The target is a regulatory protein with this sequence: MSTRTFRITVRGVFDGLGAEQRAELLARAAEHDILRAAFTPEGHLSYDVAARPAFTFRFVDSGEEEEDILEASERAEEAAKAWLTERGYGYKNLRSQAEDLSQAPLGKRQRRAAARKTA

The starting nanobody, numbered sequentially along its chain, is: EVQLVESGGGVVQPGGSLRLSCAASGFTFDDFYNYWYRQAAGIERELIATILDDGTTYYVDSVKGRFTISRDNSENTMYLQMNSLRAEDTGLYYCARDDPFDFFDDYWGQGTLVTVSS

Predicted structure:
């Protein structure tokens, strides 16, 4: 049995944030600094709402077959949506990308884009 | 390999216009988020404009309405049109690619210098 490690990113932009929501994100900004970014099973969120509306979740996941990357991408998207929805944060342009580390060379890599775009 | 080369900087008077170019090789802009940053002497780089993979754009308040980010996929070039330039826009301008699988914005050149002075 061959275990494949997948890295998945789910990216989007915050949209329609109220003043209190923006204040919450700013108060936690140190936890979400890009310099602290990592790929985790839970999905590490990075953002810099003081400077830009974009956010990135980074997930690590696994599978046995090449095609399992699609289900891993779906799980990542649902986890990111759940995190945002639970907190009532509006977003748009949500899109995932994924790579299979068993196939990707170190450094600059070719990546599969998940085709899904949700808002 | 991946390269970004900025050009189009120069000296202009306040109220003037410049168009910066960012020529890319090794990737296509519509696969990534892309940015323009600027850096004045002695301070940290400031993100000023964003173009997403689908073409959606965002700007910081200080340049909204004056600057326009765009791209031309046939020339593999991203642009920053800068109008109504002010002295505080003086600085070194960089383009960058945000690769979600690397943790850093890429700066692939020396930047292009914009000087706004009377």
């Amino acid at each position: 049995m061959s275990t494949r490690t997948f890295r998945i990113t789910v990216r989007g932009v915050f949209d329609g944030l109220g003043a209190e929501q923006r204040a919450e994100l700013l108060a936690r900004a140190a936890e979400h600094d890009i310099l602290r970014a990592a790929f985790t099973p839970e999905g590490h969120l990075s953002y810099d709402v003081a400077a830009r509306p974009a956010f990135t979740f980074r997930f690590v996941d696994s599978g046995e077959e090449e095609e399992d990357i699609l289900e891993a991408s779906e799980r990542a998207e649902e986890a990111a949506k759940a995190w945002l929805t639970e907190r009532g944060y509006g977003y748009k342009n949500l899109r995932s990308q994924a790579e299979d580390l068993s196939q990707a060379p170190l450094g600059k890599r070719q990546r599969r884009a998940a085709a899904r775009k949700t808002a | 390999e991946v390269q970004l080369v900025e050009s189009g900087g120069g000296v202009v008077q306040p109220g003037g216009s410049l168009r910066l170019s960012c020529a890319a090789s090794g990737f296509t802009f519509d696969d990534f988020y892309n940015y323009w940053y600027r850096q004045a002497a002695g301070i940290e780089r400031e993100l000023i404009a964003t173009i997403l993979d689908d073409g959606t754009t965002y700007y910081v308040d200080s340049v909204k309405g004056r600057f326009t980010i765009s791209r031309d996929n046939s020339e593999n070039t991203m642009y920053l049109q800068m109008n109504s330039l002010r002295a505080e826009d003086t600085g070194l301008y960089y383009c960058a690619r945000d690769d979600p699988f690397d943790f850093f914005d890429d700066y692939w050149g020396q930047g292009t210098l914009v000087t706004v002075s009377s």

Nothing here has been measured in an assay: all structures and effects on binding are a model's predictions.

## F101D

Per the model, binding moves downward after F101D, a swap in the binder's CDR3 loop. Neither the starting design nor this mutant can be placed reliably on the target, so no contacts explain the cost of trading an aromatic ring for a negative charge. The starting design remains the parent sequence.

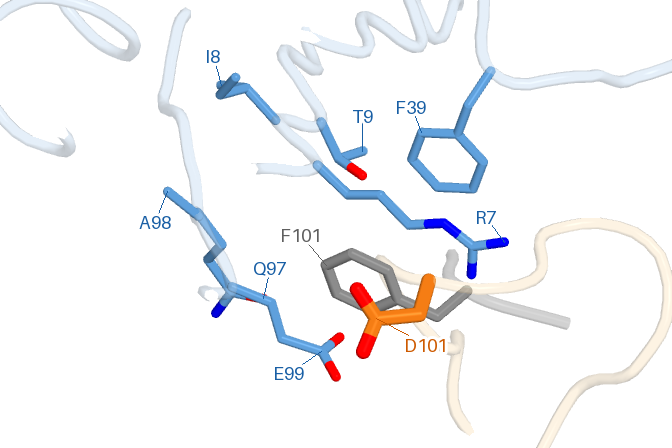
F101D is shown with the old side chain in gray, the new one in orange, and target residues including Arg7, Phe39 and Glu99 in blue. Here and below, any dashes link polar atoms that lie close in one sampled model; the text follows the consensus of the predictions, so the two can differ.

## Y33W

Y33W, in CDR1, gives a better predicted binder. The nanobody now settles into a defined pose, with Trp33 against the target's Arg11 and Ala54. Tryptophan's larger ring system probably covers the arginine side chain and alanine methyl group better than tyrosine can. The swap joins the parent sequence.

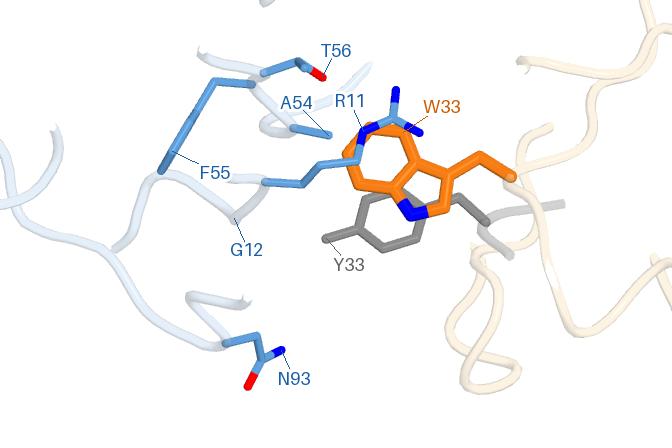
Y33W is shown with target residues Arg11, Ala54 and Phe55.

## F104W

With F104W in CDR3, the binder is predicted to hold the target far less firmly. Phe104 only grazes the target's Leu35, yet tryptophan here leaves the pose uncertain. The extra bulk may be hard for the loop to accommodate, and the swap is dropped.

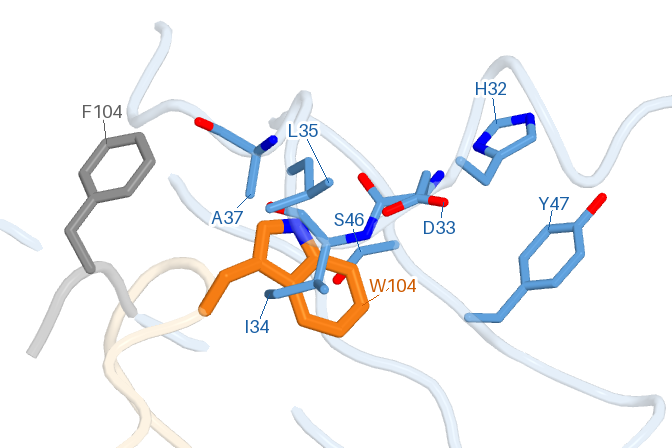
F104W is laid onto the earlier design's pose, beside target residues Asp33, Ile34 and Leu35.

## F103L

After F103L in CDR3, the computed affinity is higher. Leu103 keeps phenylalanine's contacts with the target's Ala37 and Arg58 and also reaches Phe39, suggesting that a smaller, branched hydrophobic group fits this patch better. Elsewhere, the binder's Tyr35 loses touch with the target's Arg52. Leu103 is carried forward.

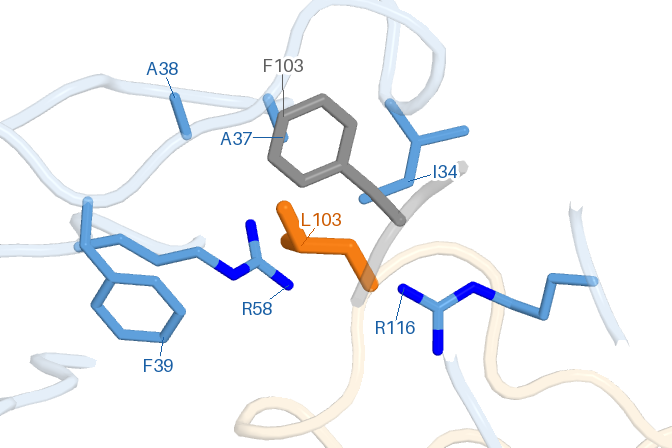
F103L is shown among target residues Ala37, Phe39 and Arg58.

## W33Q and D102N

Modelled binding falls steeply when W33Q and D102N are made together, so neither is kept. In the parent sequence, Trp33 rests on the target's Arg11 and Ala54, while Asp102 in CDR3 has no consistent partner. The mutant has no dependable pose. Losing the tryptophan ring seems the likelier cause, but the pair cannot be separated here.

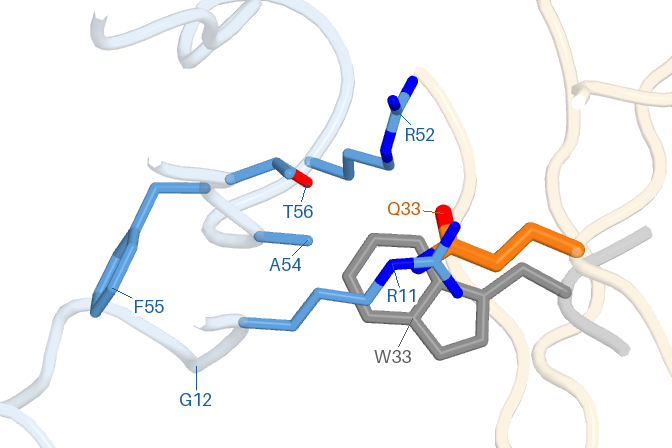
W33Q is shown with target residues Arg11, Arg52 and Ala54.

## P100L

P100L, in CDR3, makes a far worse predicted binder. Pro100 lies against the target's Thr9 and Arg11, and its backbone hydrogen bonds to Arg58. With leucine, the model cannot place the binder with confidence, leaving it unclear why this side chain is unsuitable. The parent sequence is unchanged.

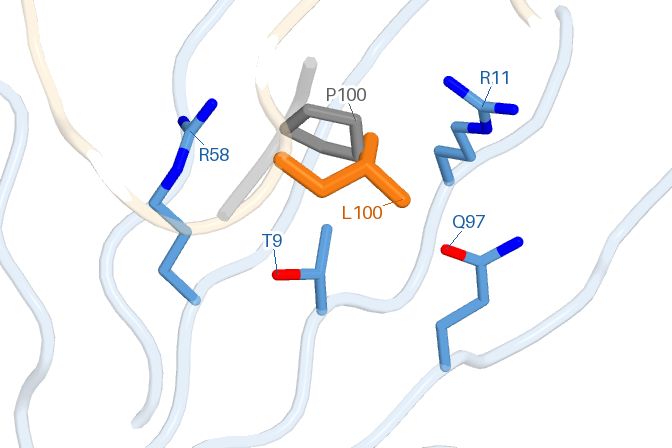
P100L is shown beside target residues Thr9, Arg11 and Arg58.

## Y107N

With Y107N, at the end of CDR3, the binder is expected to grip more firmly. Neither tyrosine nor asparagine makes a lasting contact with the target, so the effect is probably indirect. The binder's Tyr35 does regain its packing against the target's Arg52, which may contribute. Asn107 enters the parent sequence.

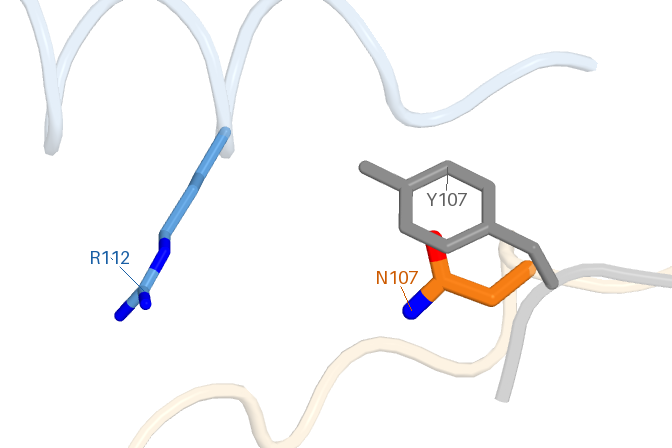
Y107N is shown with target residue Arg112.

## D98S and F104W

After the CDR3 swaps D98S and F104W, predicted affinity is far lower, and both are discarded. Serine cannot replace the salt bridge from Asp98 to the target's Arg11, while Phe104 has no stable contact to lose. No clear pose emerges. Since F104W already fares badly alone, the drop cannot be pinned on the missing charge.

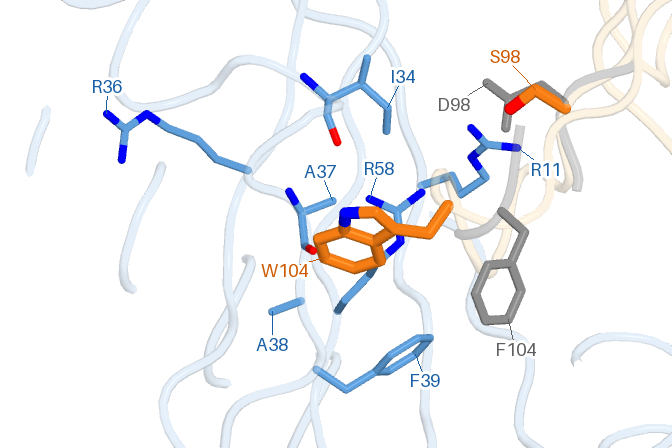
D98S and F104W are laid onto the earlier design's pose, with target residues Arg11, Ile34 and Arg58.

## L52A

The model has binding moving sharply downward after L52A in CDR2. Leu52 merely brushes the target's Val13, and alanine makes no regular contact. However, the binder shifts: its Trp33 trades the target's Arg11 for Val13, and its Asp53 loses a salt bridge to the target's Arg95. Leucine may therefore help position its neighbors, and it stays.

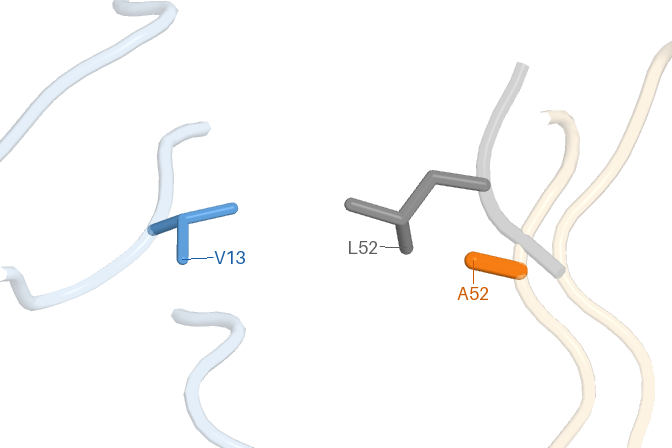
L52A is shown with target residue Val13.

## P100Y and F104G

P100Y and F104G together yield a better predicted binder, and both are carried forward. Tyr100 preserves proline's packing on the target's Thr9 and Arg11 and its backbone hydrogen bond to Arg58. It adds a backbone hydrogen bond to Thr9, packing against Gln97 and a hydrogen bond to Arg95, plausibly because a ring with a polar tip suits these exposed strands. Position 104 makes no steady contact before or after.

The pose also shifts. The binder's framework Tyr37 meets the target's Leu35, and its Glu44 forms a salt bridge with the target's Arg36, though close to the like-charged Asp33. The binder's Phe101 leaves Thr9. Glycine might give the loop freedom to adjust, but neither swap can be credited alone.

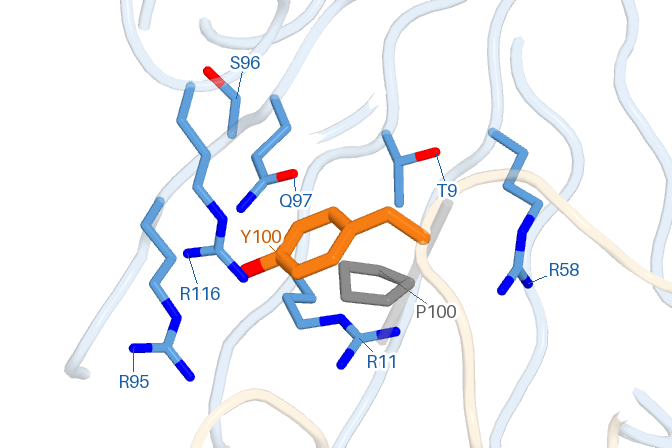
P100Y is shown among target residues Thr9, Arg11, Arg58, Arg95 and Gln97.

## D53Y and F101H

With D53Y and F101H, the modelled hold on the target is far weaker. In the parent sequence, Asp53 in CDR2 pairs with the target's Arg95, and Phe101 nestles against the target's Arg7, Phe39, Gln97, Ala98 and Glu99. The mutant, whose pose is unresolved, gives up a negative charge and has a more polar ring at 101. Either could hurt, and neither swap is kept.

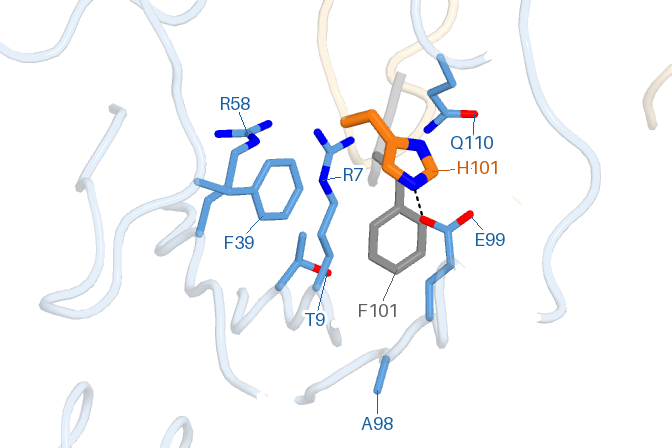
F101H is shown with target residues Arg7, Phe39, Ala98 and Glu99.

## D99Q and F101K

After D99Q and F101K in CDR3, the expected affinity is much lower, so the parent sequence stands. Asp99 bonds to the target's Arg58 through its backbone, which glutamine could do in principle. Lysine replaces the well-packed Phe101 ring with a positive charge that may repel the target's Arg7. With paired swaps and no trustworthy pose, the cause stays uncertain.

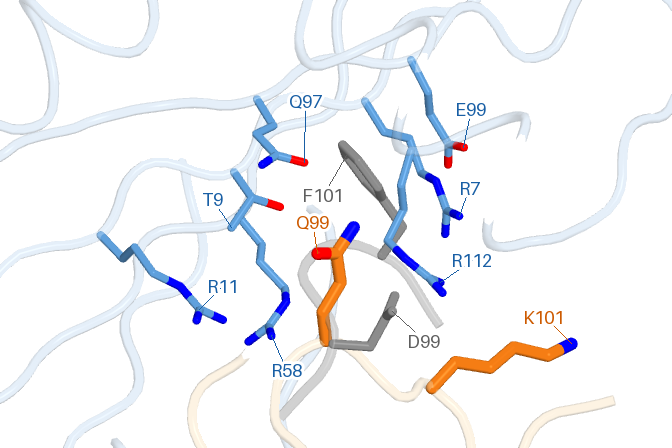
D99Q and F101K are laid onto the earlier design's pose, with target residues Arg7, Arg58 and Glu99.

## W33Y

Computed binding declines with W33Y, which restores the starting residue. Tyrosine still meets the target's Arg11 but misses Ala54, consistent with its smaller ring. The binder's Asp98 picks up the target's Ile34, while the framework contacts from Tyr37 to Leu35 and Glu44 to Arg36 disappear. Trp33 is retained.

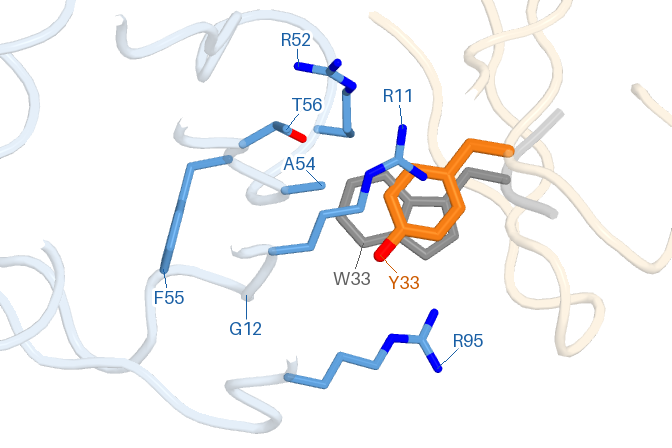
W33Y is shown beside target residues Arg11, Arg52 and Ala54.

## Y59R

Y59R, in CDR2, brings essentially no change in predicted binding. Tyr59 skims the target's Ala50 and Ala51, and arginine lightly touches only Ala51. This position appears peripheral enough to tolerate very different chemistry. The parent sequence keeps tyrosine.

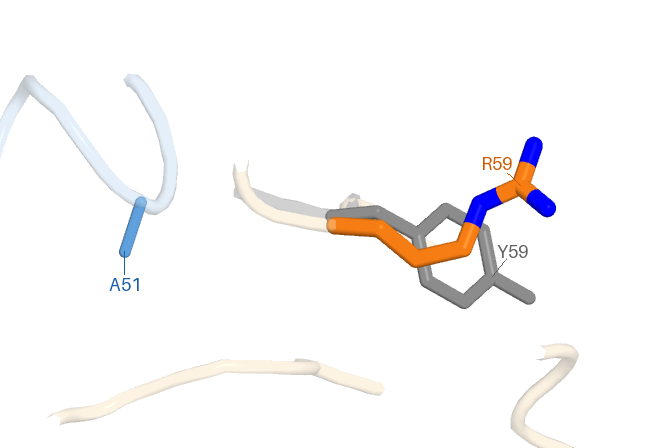
Y59R is shown with target residue Ala51.

## F101D in the current parent sequence

With F101D in this background, the binder is predicted to hold on far less firmly. Aspartate gives up phenylalanine's broad packing around the target's Arg7 and Phe39 and only just reaches Arg58. The pose shifts, separating the binder's Tyr37 from the target's Leu35, and Leu103 from Ala37, and breaking Asp99's backbone bond to Arg58. Phe101 seems to anchor the loop, and it stays.

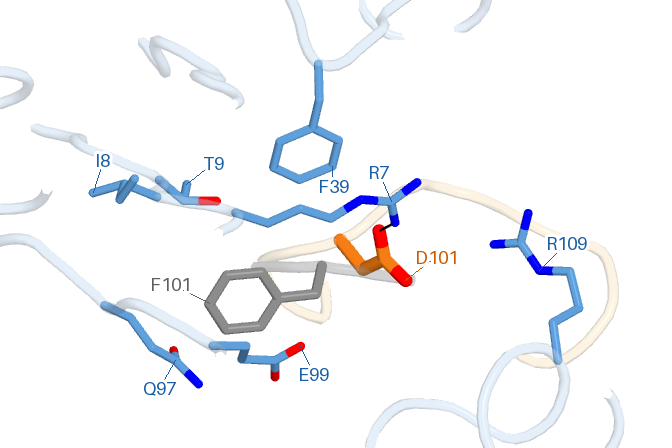
F101D is shown with target residues Arg7, Phe39, Gln97 and Glu99.

## W33M

After W33M, the modelled affinity is far lower. Methionine lies against the target's Arg52 instead of Arg11 and Ala54. In CDR3, Phe101 gains contact with the target's Thr9, but Tyr100 loses its packing and backbone bond there, and Asp99 loses its backbone bond to Arg58. A flexible chain apparently cannot support the interface as a broad ring does. The swap is dropped.

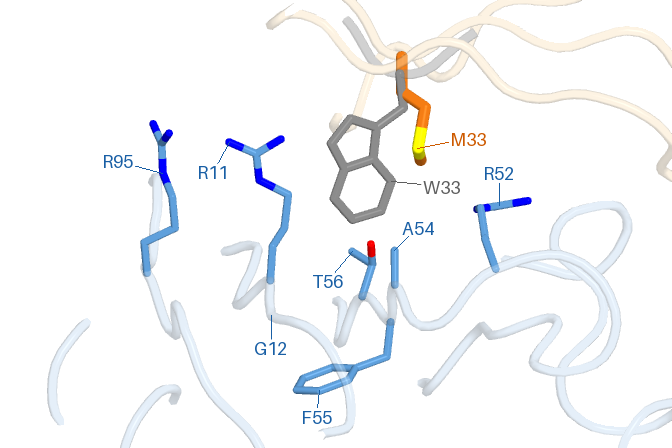
W33M is shown among target residues Arg11, Arg52 and Ala54.

## What the target wants

The best design combines Y33W, P100Y, F103L, F104G and Y107N. It is predicted to bind far better than the start, with a confidently modelled interface.

Its sequence is: EVQLVESGGGVVQPGGSLRLSCAASGFTFDDFWNYWYRQAAGIERELIATILDDGTTYYVDSVKGRFTISRDNSENTMYLQMNSLRAEDTGLYYCARDDYFDLGDDNWGQGTLVTVSS

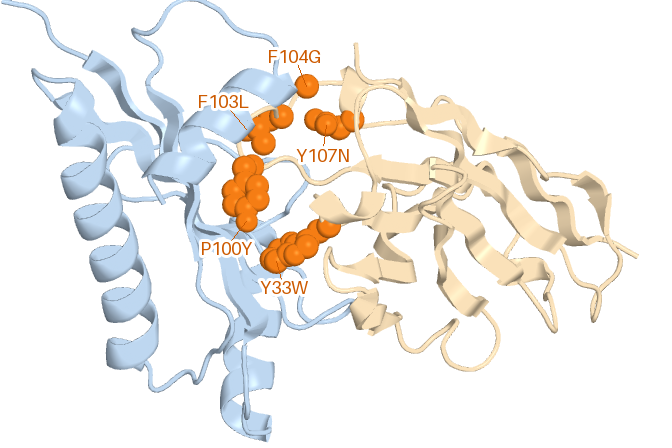
The final complex is shown with the target in pale blue, the binder in pale orange, and side chains that differ from the start as orange spheres.

The predictions favor well-fitted rings and hydrophobic groups against this arginine-rich surface. On the binder, that means tryptophan at 33 to span the target's Arg11 and Ala54, phenylalanine at 101 against Arg7 and Phe39, and leucine at 103 beside Ala37 and Phe39. Tyrosine at 100 is favored in combination with glycine at 104, as is asparagine at 107, probably indirectly.

Polar contacts complete the modelled interface. The binder's acidic Asp53 pairs with the target's Arg95, its Asp98 pairs with Arg11 and Arg58, and its backbone at 99 and 100 hydrogen bonds to the target's strands.

The predictions disfavor smaller side chains at 33, aspartate at 101, leucine at 100 and tryptophan at 104. Histidine and lysine at 101 also look risky, though each appears only alongside another swap. They also favor leucine over alanine at 52, where a side chain that hardly meets the target appears to keep its neighbors in place.